Client: What surface of the target does this minibinder cover?

Consultant: It covers several strands and their neighbouring loops, rich in aromatic and basic side chains, on a YdhG-like domain-containing protein from Bacteroidota. Every structure and outcome here is a computed prediction, not a lab measurement.

Client: The target sequence is: MTNVDAYITNIEGTQGEIMTVLNDIIMNNDRMESKLRYGIPFYFQKSWVCYLNPLKMGGIELCFLRAIELSNENGLLDFKKRKQVAGITYSSLEDINLTHLIPVIQEALILDESVKYESKRNK

The starting binder is: MRRMARHILRVGREEGYSEEEMEELRAKLEEMIEKGYDRADFIDLLMEVAEEDFNEALAAEED

This is the structural model for those sequences.
């Protein structure tokens, strides 16, 4: 059981149910790892890929850190006021559409694999 | 949110922000806290401040 698994187990109600399903989908990638950052689940392979953000008004936003570099072909990624981060908001288990979600995750993993983050830039 | 704000400020200093740039960043962070901005908004700002150092900045956060 990861620290993320323990965190999700303690989230009650619909938010916990949604997080459980999303975590299972994300972790169904062999090299994916999870860690708590800022008190919420973050996921990474070579670099940070996505995170689960419980919303104040209910539901869960699955956010992709490099969303600006993703196709957003189906318009699922909502940037709101953000420049690089965009996400998909789930209010219930019925909102989780694997046919739409899996391609977004796969595109994000291909991006992570194909473009490396460097360490510090010289100043 | 104040923990996230402190982290972003630390990263700004590490990136070499001037005193004026740091004052602007602090004012923006206080406004975001006052207006009830979400974690995702602060993460987006961290990415903007850290630029290519974002992976290291996030990995170093222990809270």
């Amino acid at each position: 059981m990861t620290n993320v698994d323990a965190y999700i187990t303690n989230i009650e109600g619909t938010q916990g149910e949604i997080m459980t399903v999303l975590n299972d989908i994300i972790m169904n990638n062999d090299r994916m790892e999870s860690k708590l950052r800022y008190g919420i689940p973050f996921y990474f392979q070579k670099s940070w890929v996505c995170y689960l953000n419980p919303l104040k008004m209910g539901g869960i936003e699955l956010c992709f850190l490099r969303a600006i570099e993703l196709s957003n072909e189906n318009g699922l990624l909502d940037f709101k006021k953000r420049k690089q981060v965009a996400g998909i908001t789930y209010s219930s288990l019925e909102d989780i559409n694997l046919t739409h979600l899996i391609p977004v995750i796969q595109e994000a993993l291909i991006l992570d694999e194909s473009v490396k983050y460097e360490s510090k830039r010289n100043k | 949110m104040r923990r996230m704000a402190r982290h972003i400020l630390r990263v700004g200093r590490e990136e070499g922000y001037s005193e004026e740039e740091m004052e602007e960043l602090r004012a923006k962070l206080e406004e975001m806290i006052e207006k009830g901005y979400d974690r995702a908004d602060f993460i987006d700002l961290l990415m903007e401040v850290a630029e290519e150092d974002f992976n290291e900045a996030l990995a170093a956060e222990e809270d």

The first trial changes binder histidine 7 to leucine and aspartate 53 to serine. His7 hydrogen-bonds to target Tyr38, while Asp53 has no stable partner. In which direction does this push binding?

Consultant: Downward, in the prediction. Leu7 rests against target Tyr38 without the hydrogen bond, Ser53 grazes the target, and the binder shifts. The lost bond may contribute. The starting design remains the parent, meaning the best design so far.

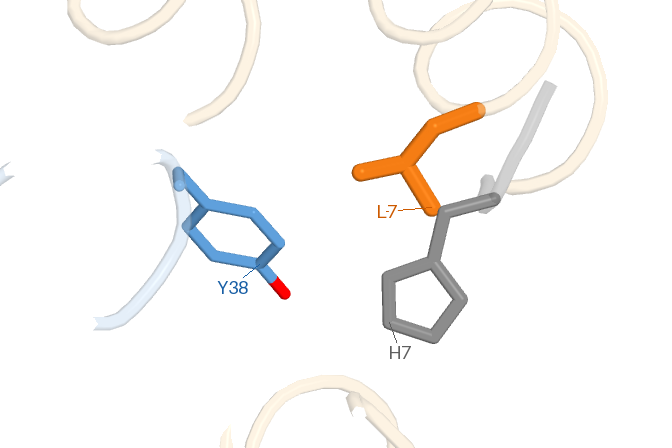
Binder histidine 7 to leucine beside target Tyr38, with the old side chain gray, the new one orange and the target blue. Only one of the repeated predictions is pictured each time, with dashes for its possible hydrogen bonds; the discussion ignores those that don't recur across predictions.

Client: Next come histidine 7 to asparagine, aspartate 44 to serine and glutamate 52 to lysine. His7 bonds to target Tyr38, Asp44 hydrogen-bonds to the target backbone at Lys83, Gln84 and Val85, and Glu52 makes only glancing contact. Is the target held more firmly?

Consultant: No, far less firmly, as modelled. Asn7 loses the bond, Lys52 stays peripheral, and Ser44 only brushes target Asn53 and Arg82 as the binder moves. Serine probably cannot replace a carboxylate that gathers several backbone NH groups, though its effect is not isolated.

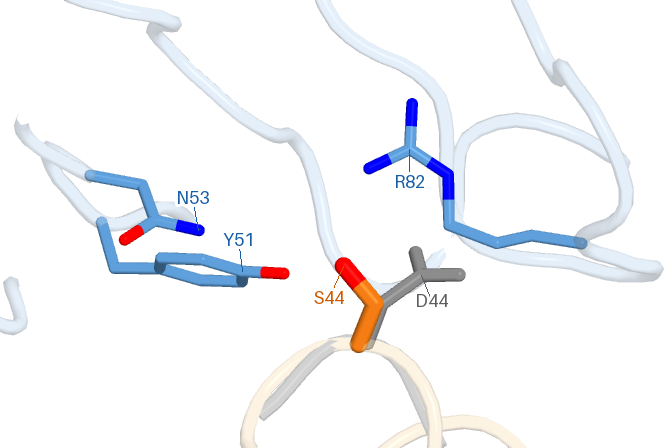
Binder aspartate 44 to serine near target Tyr51, Asn53 and Arg82, with the old binder overlaid on the new pose.

Client: Binder Asp44 holds that target loop, and Leu46 skims target Tyr38. How do aspartate 44 to leucine and leucine 46 to valine look for binding?

Consultant: Very poor; predicted binding deteriorates sharply. No reliable arrangement emerges, so the new contacts are unknown. Leucine's side chain cannot accept hydrogen bonds, making position 44 the likelier culprit.

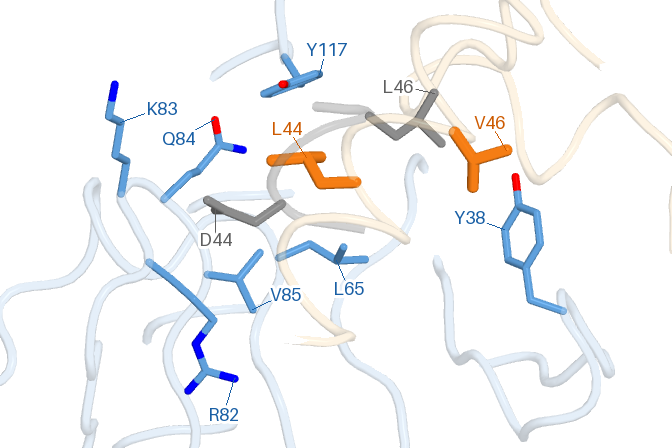
Binder aspartate 44 to leucine and leucine 46 to valine, with target Tyr38 and Arg82 through Val85.

Client: Now take aspartate 38 to leucine, arginine 39 to tyrosine and leucine 58 to proline. Asp38 bonds to target Asn53, Arg39 to the backbone of target Tyr38, and Leu58 lies against target Arg37, Tyr38, Phe42 and Trp48. Is the effect on affinity positive, negative or null?

Consultant: Strongly negative, by prediction. The binder repositions, Leu38 and Tyr39 lose those bonds, and Pro58 meets target Phe44, Ser47 and Trp48. Proline may also distort the binder's fourth helix.

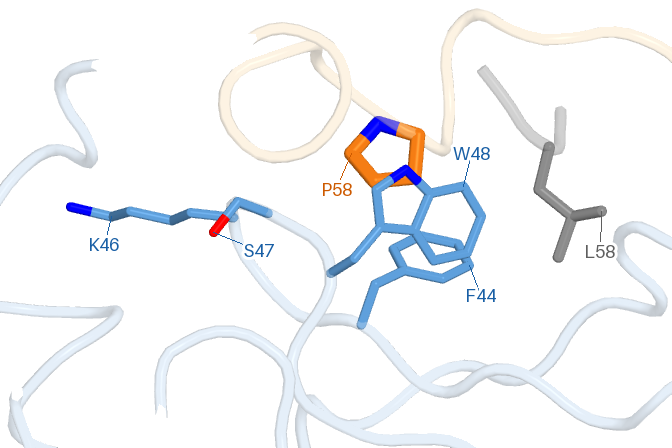
Binder leucine 58 to proline near target Phe44, Ser47 and Trp48, with the old binder overlaid on the new pose.

Client: Consider glutamate 51 to glycine, leucine 58 to isoleucine and alanine 59 to serine. Glu51, in a loop, forms a salt bridge with target Arg121, while Leu58 and Ala59 make backbone hydrogen bonds to target Arg37. Does recognition improve?

Consultant: Yes, predicted recognition improves, and this becomes the parent. Gly51 gives up the salt bridge, Ile58 keeps leucine's contacts, and Ser59 adds a hydrogen bond to target Trp48. That bond or a more flexible loop could help, but the credit cannot be divided.

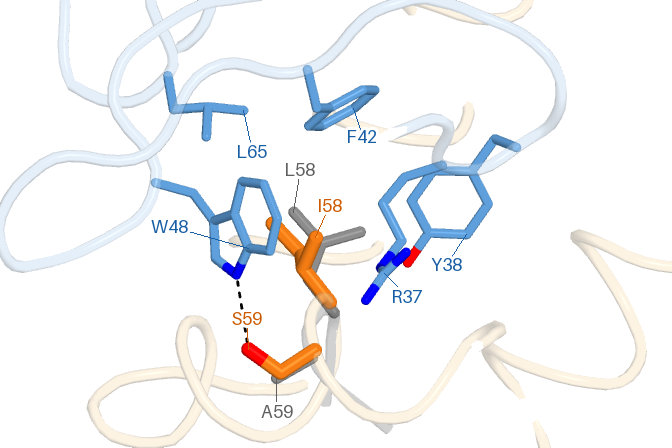
Binder leucine 58 to isoleucine and alanine 59 to serine, with target Arg37, Tyr38, Phe42 and Trp48.

Client: Binder Asn55 touches target Ser47 and bonds repeatedly to Trp48, while the binder's terminal Asp63 has no lasting contact. Up, down or flat for asparagine 55 to threonine with aspartate 63 to asparagine?

Consultant: Up, for computed binding, and both substitutions carry forward. Thr55 hydrogen-bonds to target Ser47 and retains a backbone bond to Trp48; Asn63 just reaches target Leu36. With bonds both gained and lost, the contacts offer no clear explanation.

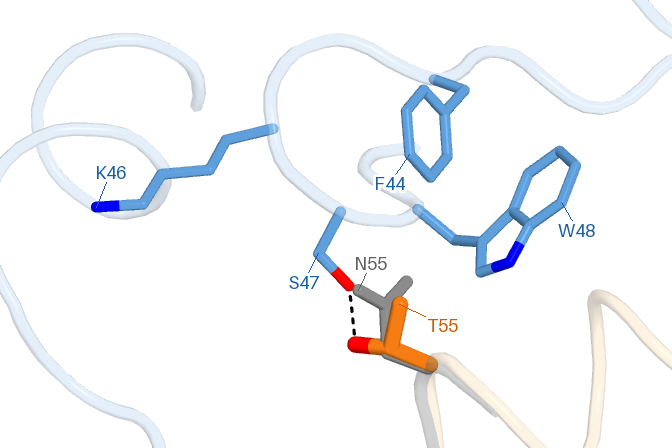
Binder asparagine 55 to threonine beside target Ser47 and Trp48.

Client: Binder Met47 sits against target Leu65 and Tyr117, and binder Ser59 bonds to target Trp48. Which way do methionine 47 to tyrosine and serine 59 to isoleucine push binding?

Consultant: Steeply downward, in the prediction. Tyr47 adds contacts with target Arg66 and Gln84, while Ile59 presses against target Phe44 and Trp48 without serine's side-chain bond. These bulkier residues may fit less comfortably despite touching more.

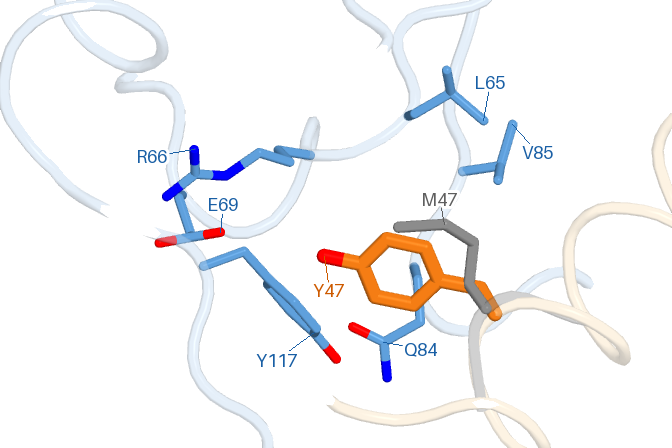
Binder methionine 47 to tyrosine among target Leu65, Arg66, Gln84 and Tyr117.

Client: I'm curious about threonine 55 to asparagine with glutamate 61 to alanine. Thr55 bonds to target Ser47 and Trp48; binder Glu61 touches target Arg37 and bonds to the Tyr38 backbone. Is the target bound more firmly?

Consultant: No, about as firmly, as modelled, so the parent stays. Asn55 regains its bonds to target Trp48, and Ala61 touches only target Tyr38. Either both changes are tolerated or their effects cancel.

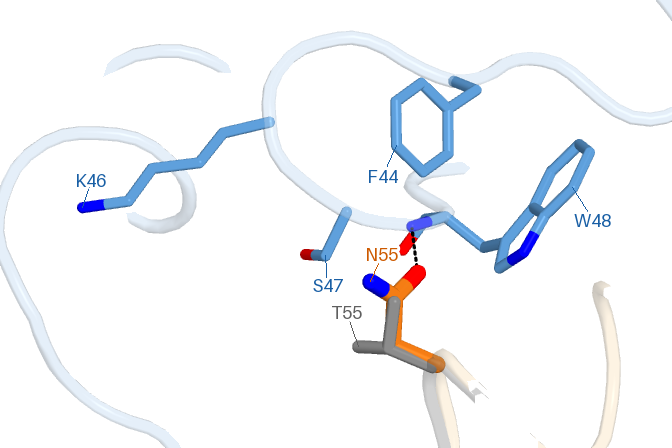
Binder threonine 55 to asparagine beside target Ser47 and Trp48.

Client: How do alanine 40 to lysine, aspartate 41 to arginine and aspartate 44 to serine look? All sit in the third helix, where Ala40 contacts target Arg82, Asp41 grazes it and Asp44 holds the adjoining backbone.

Consultant: Very poor; expected binding falls greatly, and the binder cannot be placed with confidence. New positive charges plausibly repel target Arg82 and Lys83 just as the aspartate anchor disappears.

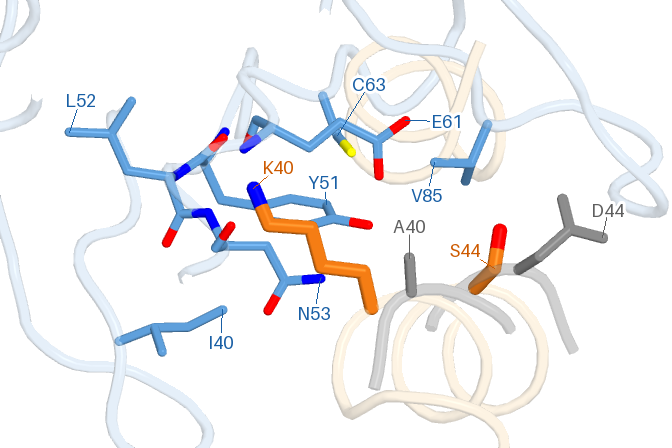
Binder aspartate 44 to serine and alanine 40 to lysine, overlaid on the parent's pose near target Tyr51, Asn53 and Val85.

Client: Next are arginine 39 to leucine, glycine 51 to tyrosine and glutamate 61 to valine. Binder Arg39 and Glu61 both bond to the backbone of target Tyr38, and Gly51 skims target Tyr117 and Ser119. Is the effect on affinity positive, negative or null?

Consultant: Negative, as computed. Leu39 and Val61 still touch target Tyr38 but lose those bonds, while binder Tyr51 reaches target Arg121 and Lys123. The added packing apparently fails to repay the lost polar contacts.

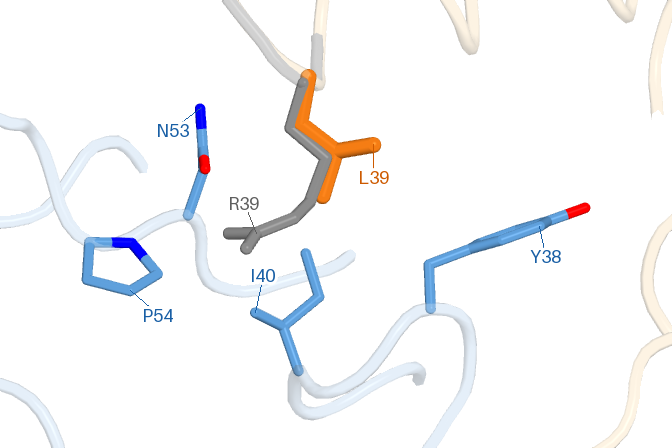
Binder arginine 39 to leucine near target Tyr38, Ile40 and Asn53.

Client: What if arginine 39 to leucine comes with glycine 51 to histidine and isoleucine 58 to valine? Arg39 and Gly51 start as before, and Ile58 nestles against target Arg37, Tyr38, Phe42 and Trp48. Does recognition improve?

Consultant: No, predicted recognition worsens greatly. Leu39 again lacks the bond, His51 makes little contact, and Val58 merely brushes target Phe44. Binder Thr55 also loses its partners, suggesting that the fourth helix loosens, perhaps because valine is too small.

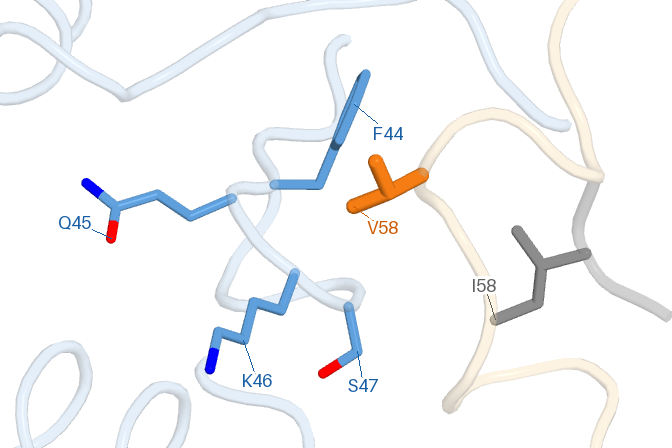
Binder isoleucine 58 to valine near target Phe44 and Ser47, with the old binder overlaid on the new pose.

Client: Binder Asp38 bonds to target Asn53 near the target's similarly charged Glu61, and binder Phe54 leans on target Tyr117. Up, down or flat for aspartate 38 to leucine with phenylalanine 54 to isoleucine?

Consultant: Far down, for modelled binding. The binder shifts, with Leu38 against target Lys56 and Ile54 against target Leu65. Losing a hydrogen bond and an aromatic contact probably outweighs any relief from charge repulsion.

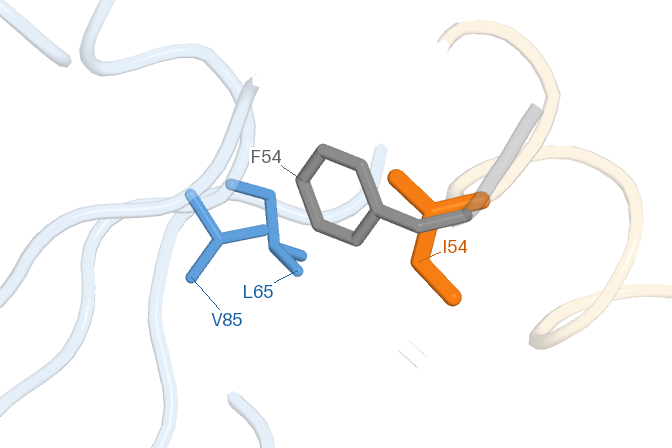
Binder phenylalanine 54 to isoleucine near target Leu65 and Val85, with the old binder overlaid on the new pose.

Client: Binder Ala40 and Asp44 both meet the target loop carrying Arg82. In which direction do alanine 40 to aspartate and aspartate 44 to glutamine push binding?

Consultant: Sharply downward, by prediction. Asp40 forms a salt bridge with target Arg82 but approaches the target's acidic Glu61. Gln44 keeps backbone bonds to target Gln84 and Val85 but loses the one to Lys83. Repulsion and a longer, neutral anchor could both hurt.

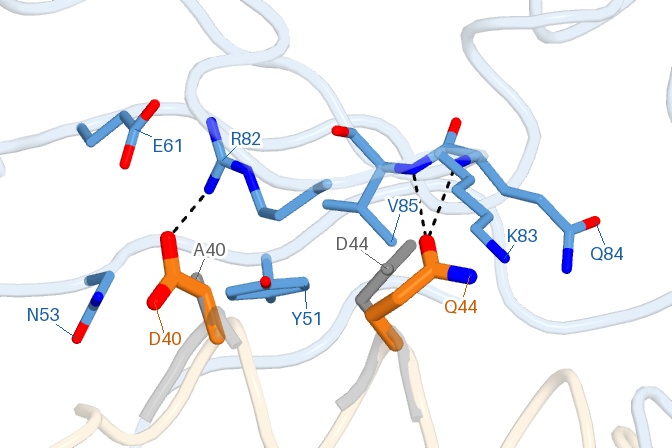
Binder aspartate 44 to glutamine and alanine 40 to aspartate, with target Tyr51, Glu61 and Arg82 through Val85.

Client: Do alanine 40 to leucine and glutamate 61 to threonine leave the target more firmly bound? Ala40 touches target Arg82, and binder Glu61 touches target Arg37 and Tyr38.

Consultant: No, much less firmly, in the prediction. Leu40 reaches target Tyr51, Asn53, Cys63 and Arg82, while Thr61 retains only target Tyr38. Binder Arg39 loses its bond to the target backbone, so leucine may be crowding the site.

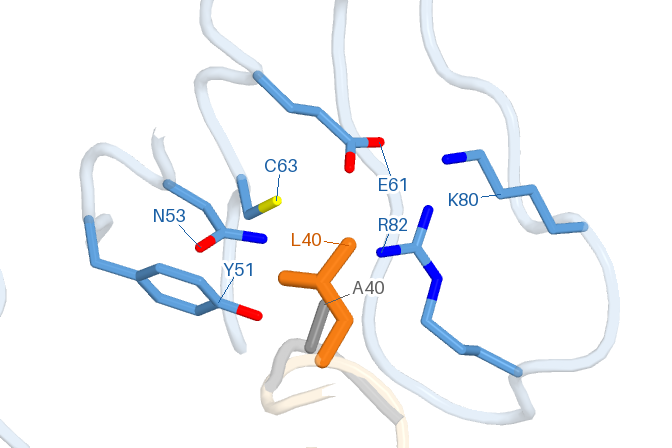
Binder alanine 40 to leucine among target Tyr51, Asn53, Cys63 and Arg82.

Client: Starting from those same parent contacts, how do alanine 40 to proline and glutamate 61 to alanine look?

Consultant: Promising: predicted binding improves, giving a new parent. Pro40 meets the same target residues as leucine, but binder Arg39 keeps its bond; Ala61 touches target Tyr38. A compact ring near the start of a helix may fill the site without crowding it. That is an inference, since proline never appears alone.

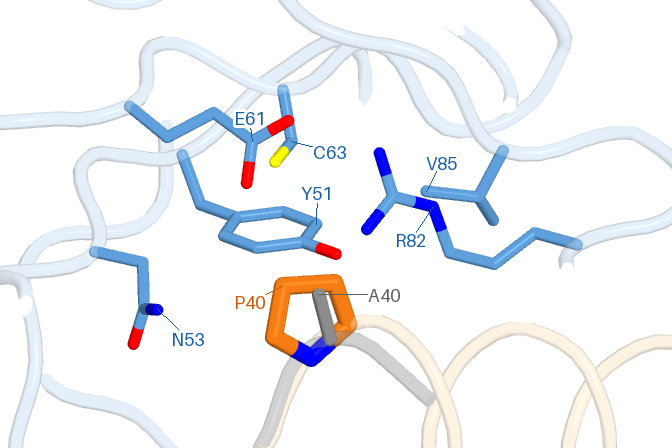
Binder alanine 40 to proline among target Tyr51, Asn53, Cys63 and Arg82.

Client: Now come glutamate 21 to aspartate, threonine 55 to isoleucine and alanine 57 to lysine. Glu21 forms salt bridges with target Arg121 and Lys123, Thr55 bonds to target Ser47 and Trp48, and Ala57 grazes target Tyr38. Positive, negative or null for affinity?

Consultant: Essentially null, as computed, and the parent stays. Asp21 loses the bridges, Ile55 keeps the backbone bond to target Trp48, and Lys57 remains peripheral. The bridges and the threonine hydroxyl seem dispensable here.

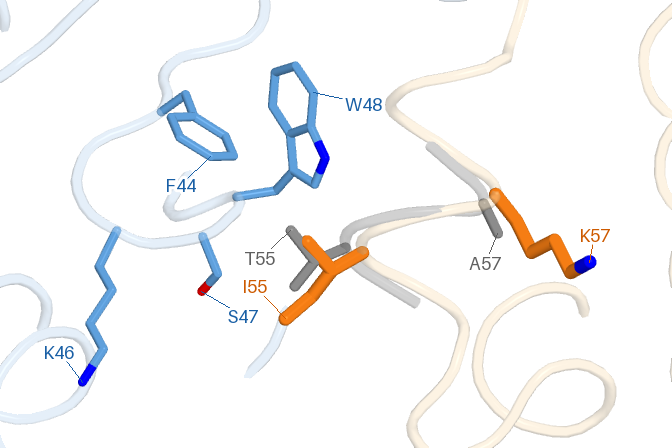
Binder threonine 55 to isoleucine and alanine 57 to lysine, with target Ser47 and Trp48.

Client: Consider methionine 4 to isoleucine, isoleucine 43 to tyrosine and phenylalanine 54 to leucine. Met4 touches target Tyr38, Ile43 sits among target Tyr38, Phe42, Tyr51 and Leu65, and Phe54 meets target Tyr117. Does recognition improve?

Consultant: No, modelled recognition is far worse. Ile4 and Leu54 keep the same partners, Tyr43 trades target Leu65 for Ile40, and binder Ile58 loses target Tyr38. Tyrosine may be too large for this hydrophobic patch, although the other substitutions could contribute.

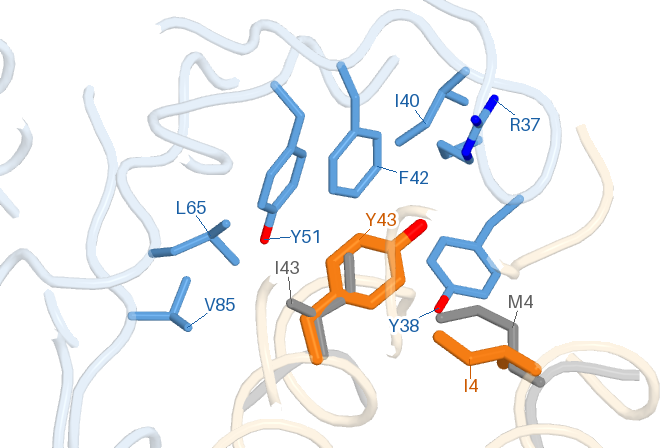
Binder isoleucine 43 to tyrosine and methionine 4 to isoleucine, with target Tyr38, Ile40, Phe42, Tyr51 and Leu65.

Client: Which design is best overall?

Consultant: The one carrying Pro40, Gly51, Thr55, Ile58, Ser59, Ala61 and Asn63. It is predicted to bind far better than the start, with a confidently modelled interface.

Its sequence is: MRRMARHILRVGREEGYSEEEMEELRAKLEEMIEKGYDRPDFIDLLMEVAGEDFTEAISAAEN

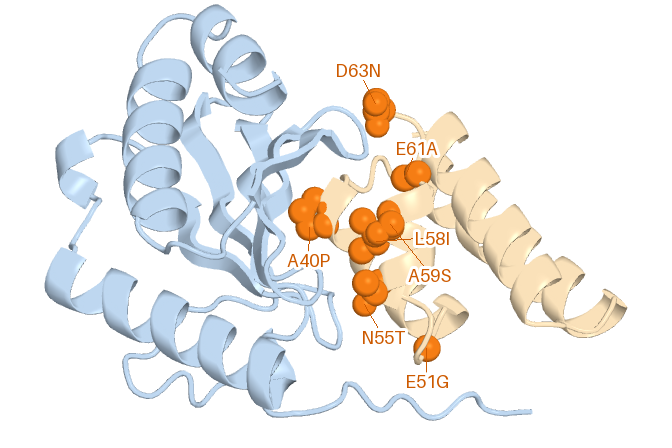
The final complex, with the target pale blue, the binder pale orange and side chains that differ from the start as orange spheres.

Client: What does this target want from a binder?

Consultant: Substitutions come in groups, so individual roles are inferred. The predictions favor a short carboxylate at binder position 44 to hold the target backbone from Lys83 to Val85, and a compact residue at 40, proline in the best design. They favor hydrophobic binder Ile43, Met47, Phe54 and Ile58 across the target's aromatic face, bordered by hydrogen bonds from binder His7, Asp38, Arg39 and Ser59. Binder position 55 tolerates several side chains that keep its backbone bond.

The predictions argue against replacing binder Asp44, putting charge or bulk at 40, enlarging 43, 47 or 59, using valine or proline at 58, and trading the polar contacts at 38 and 39 for hydrophobic ones.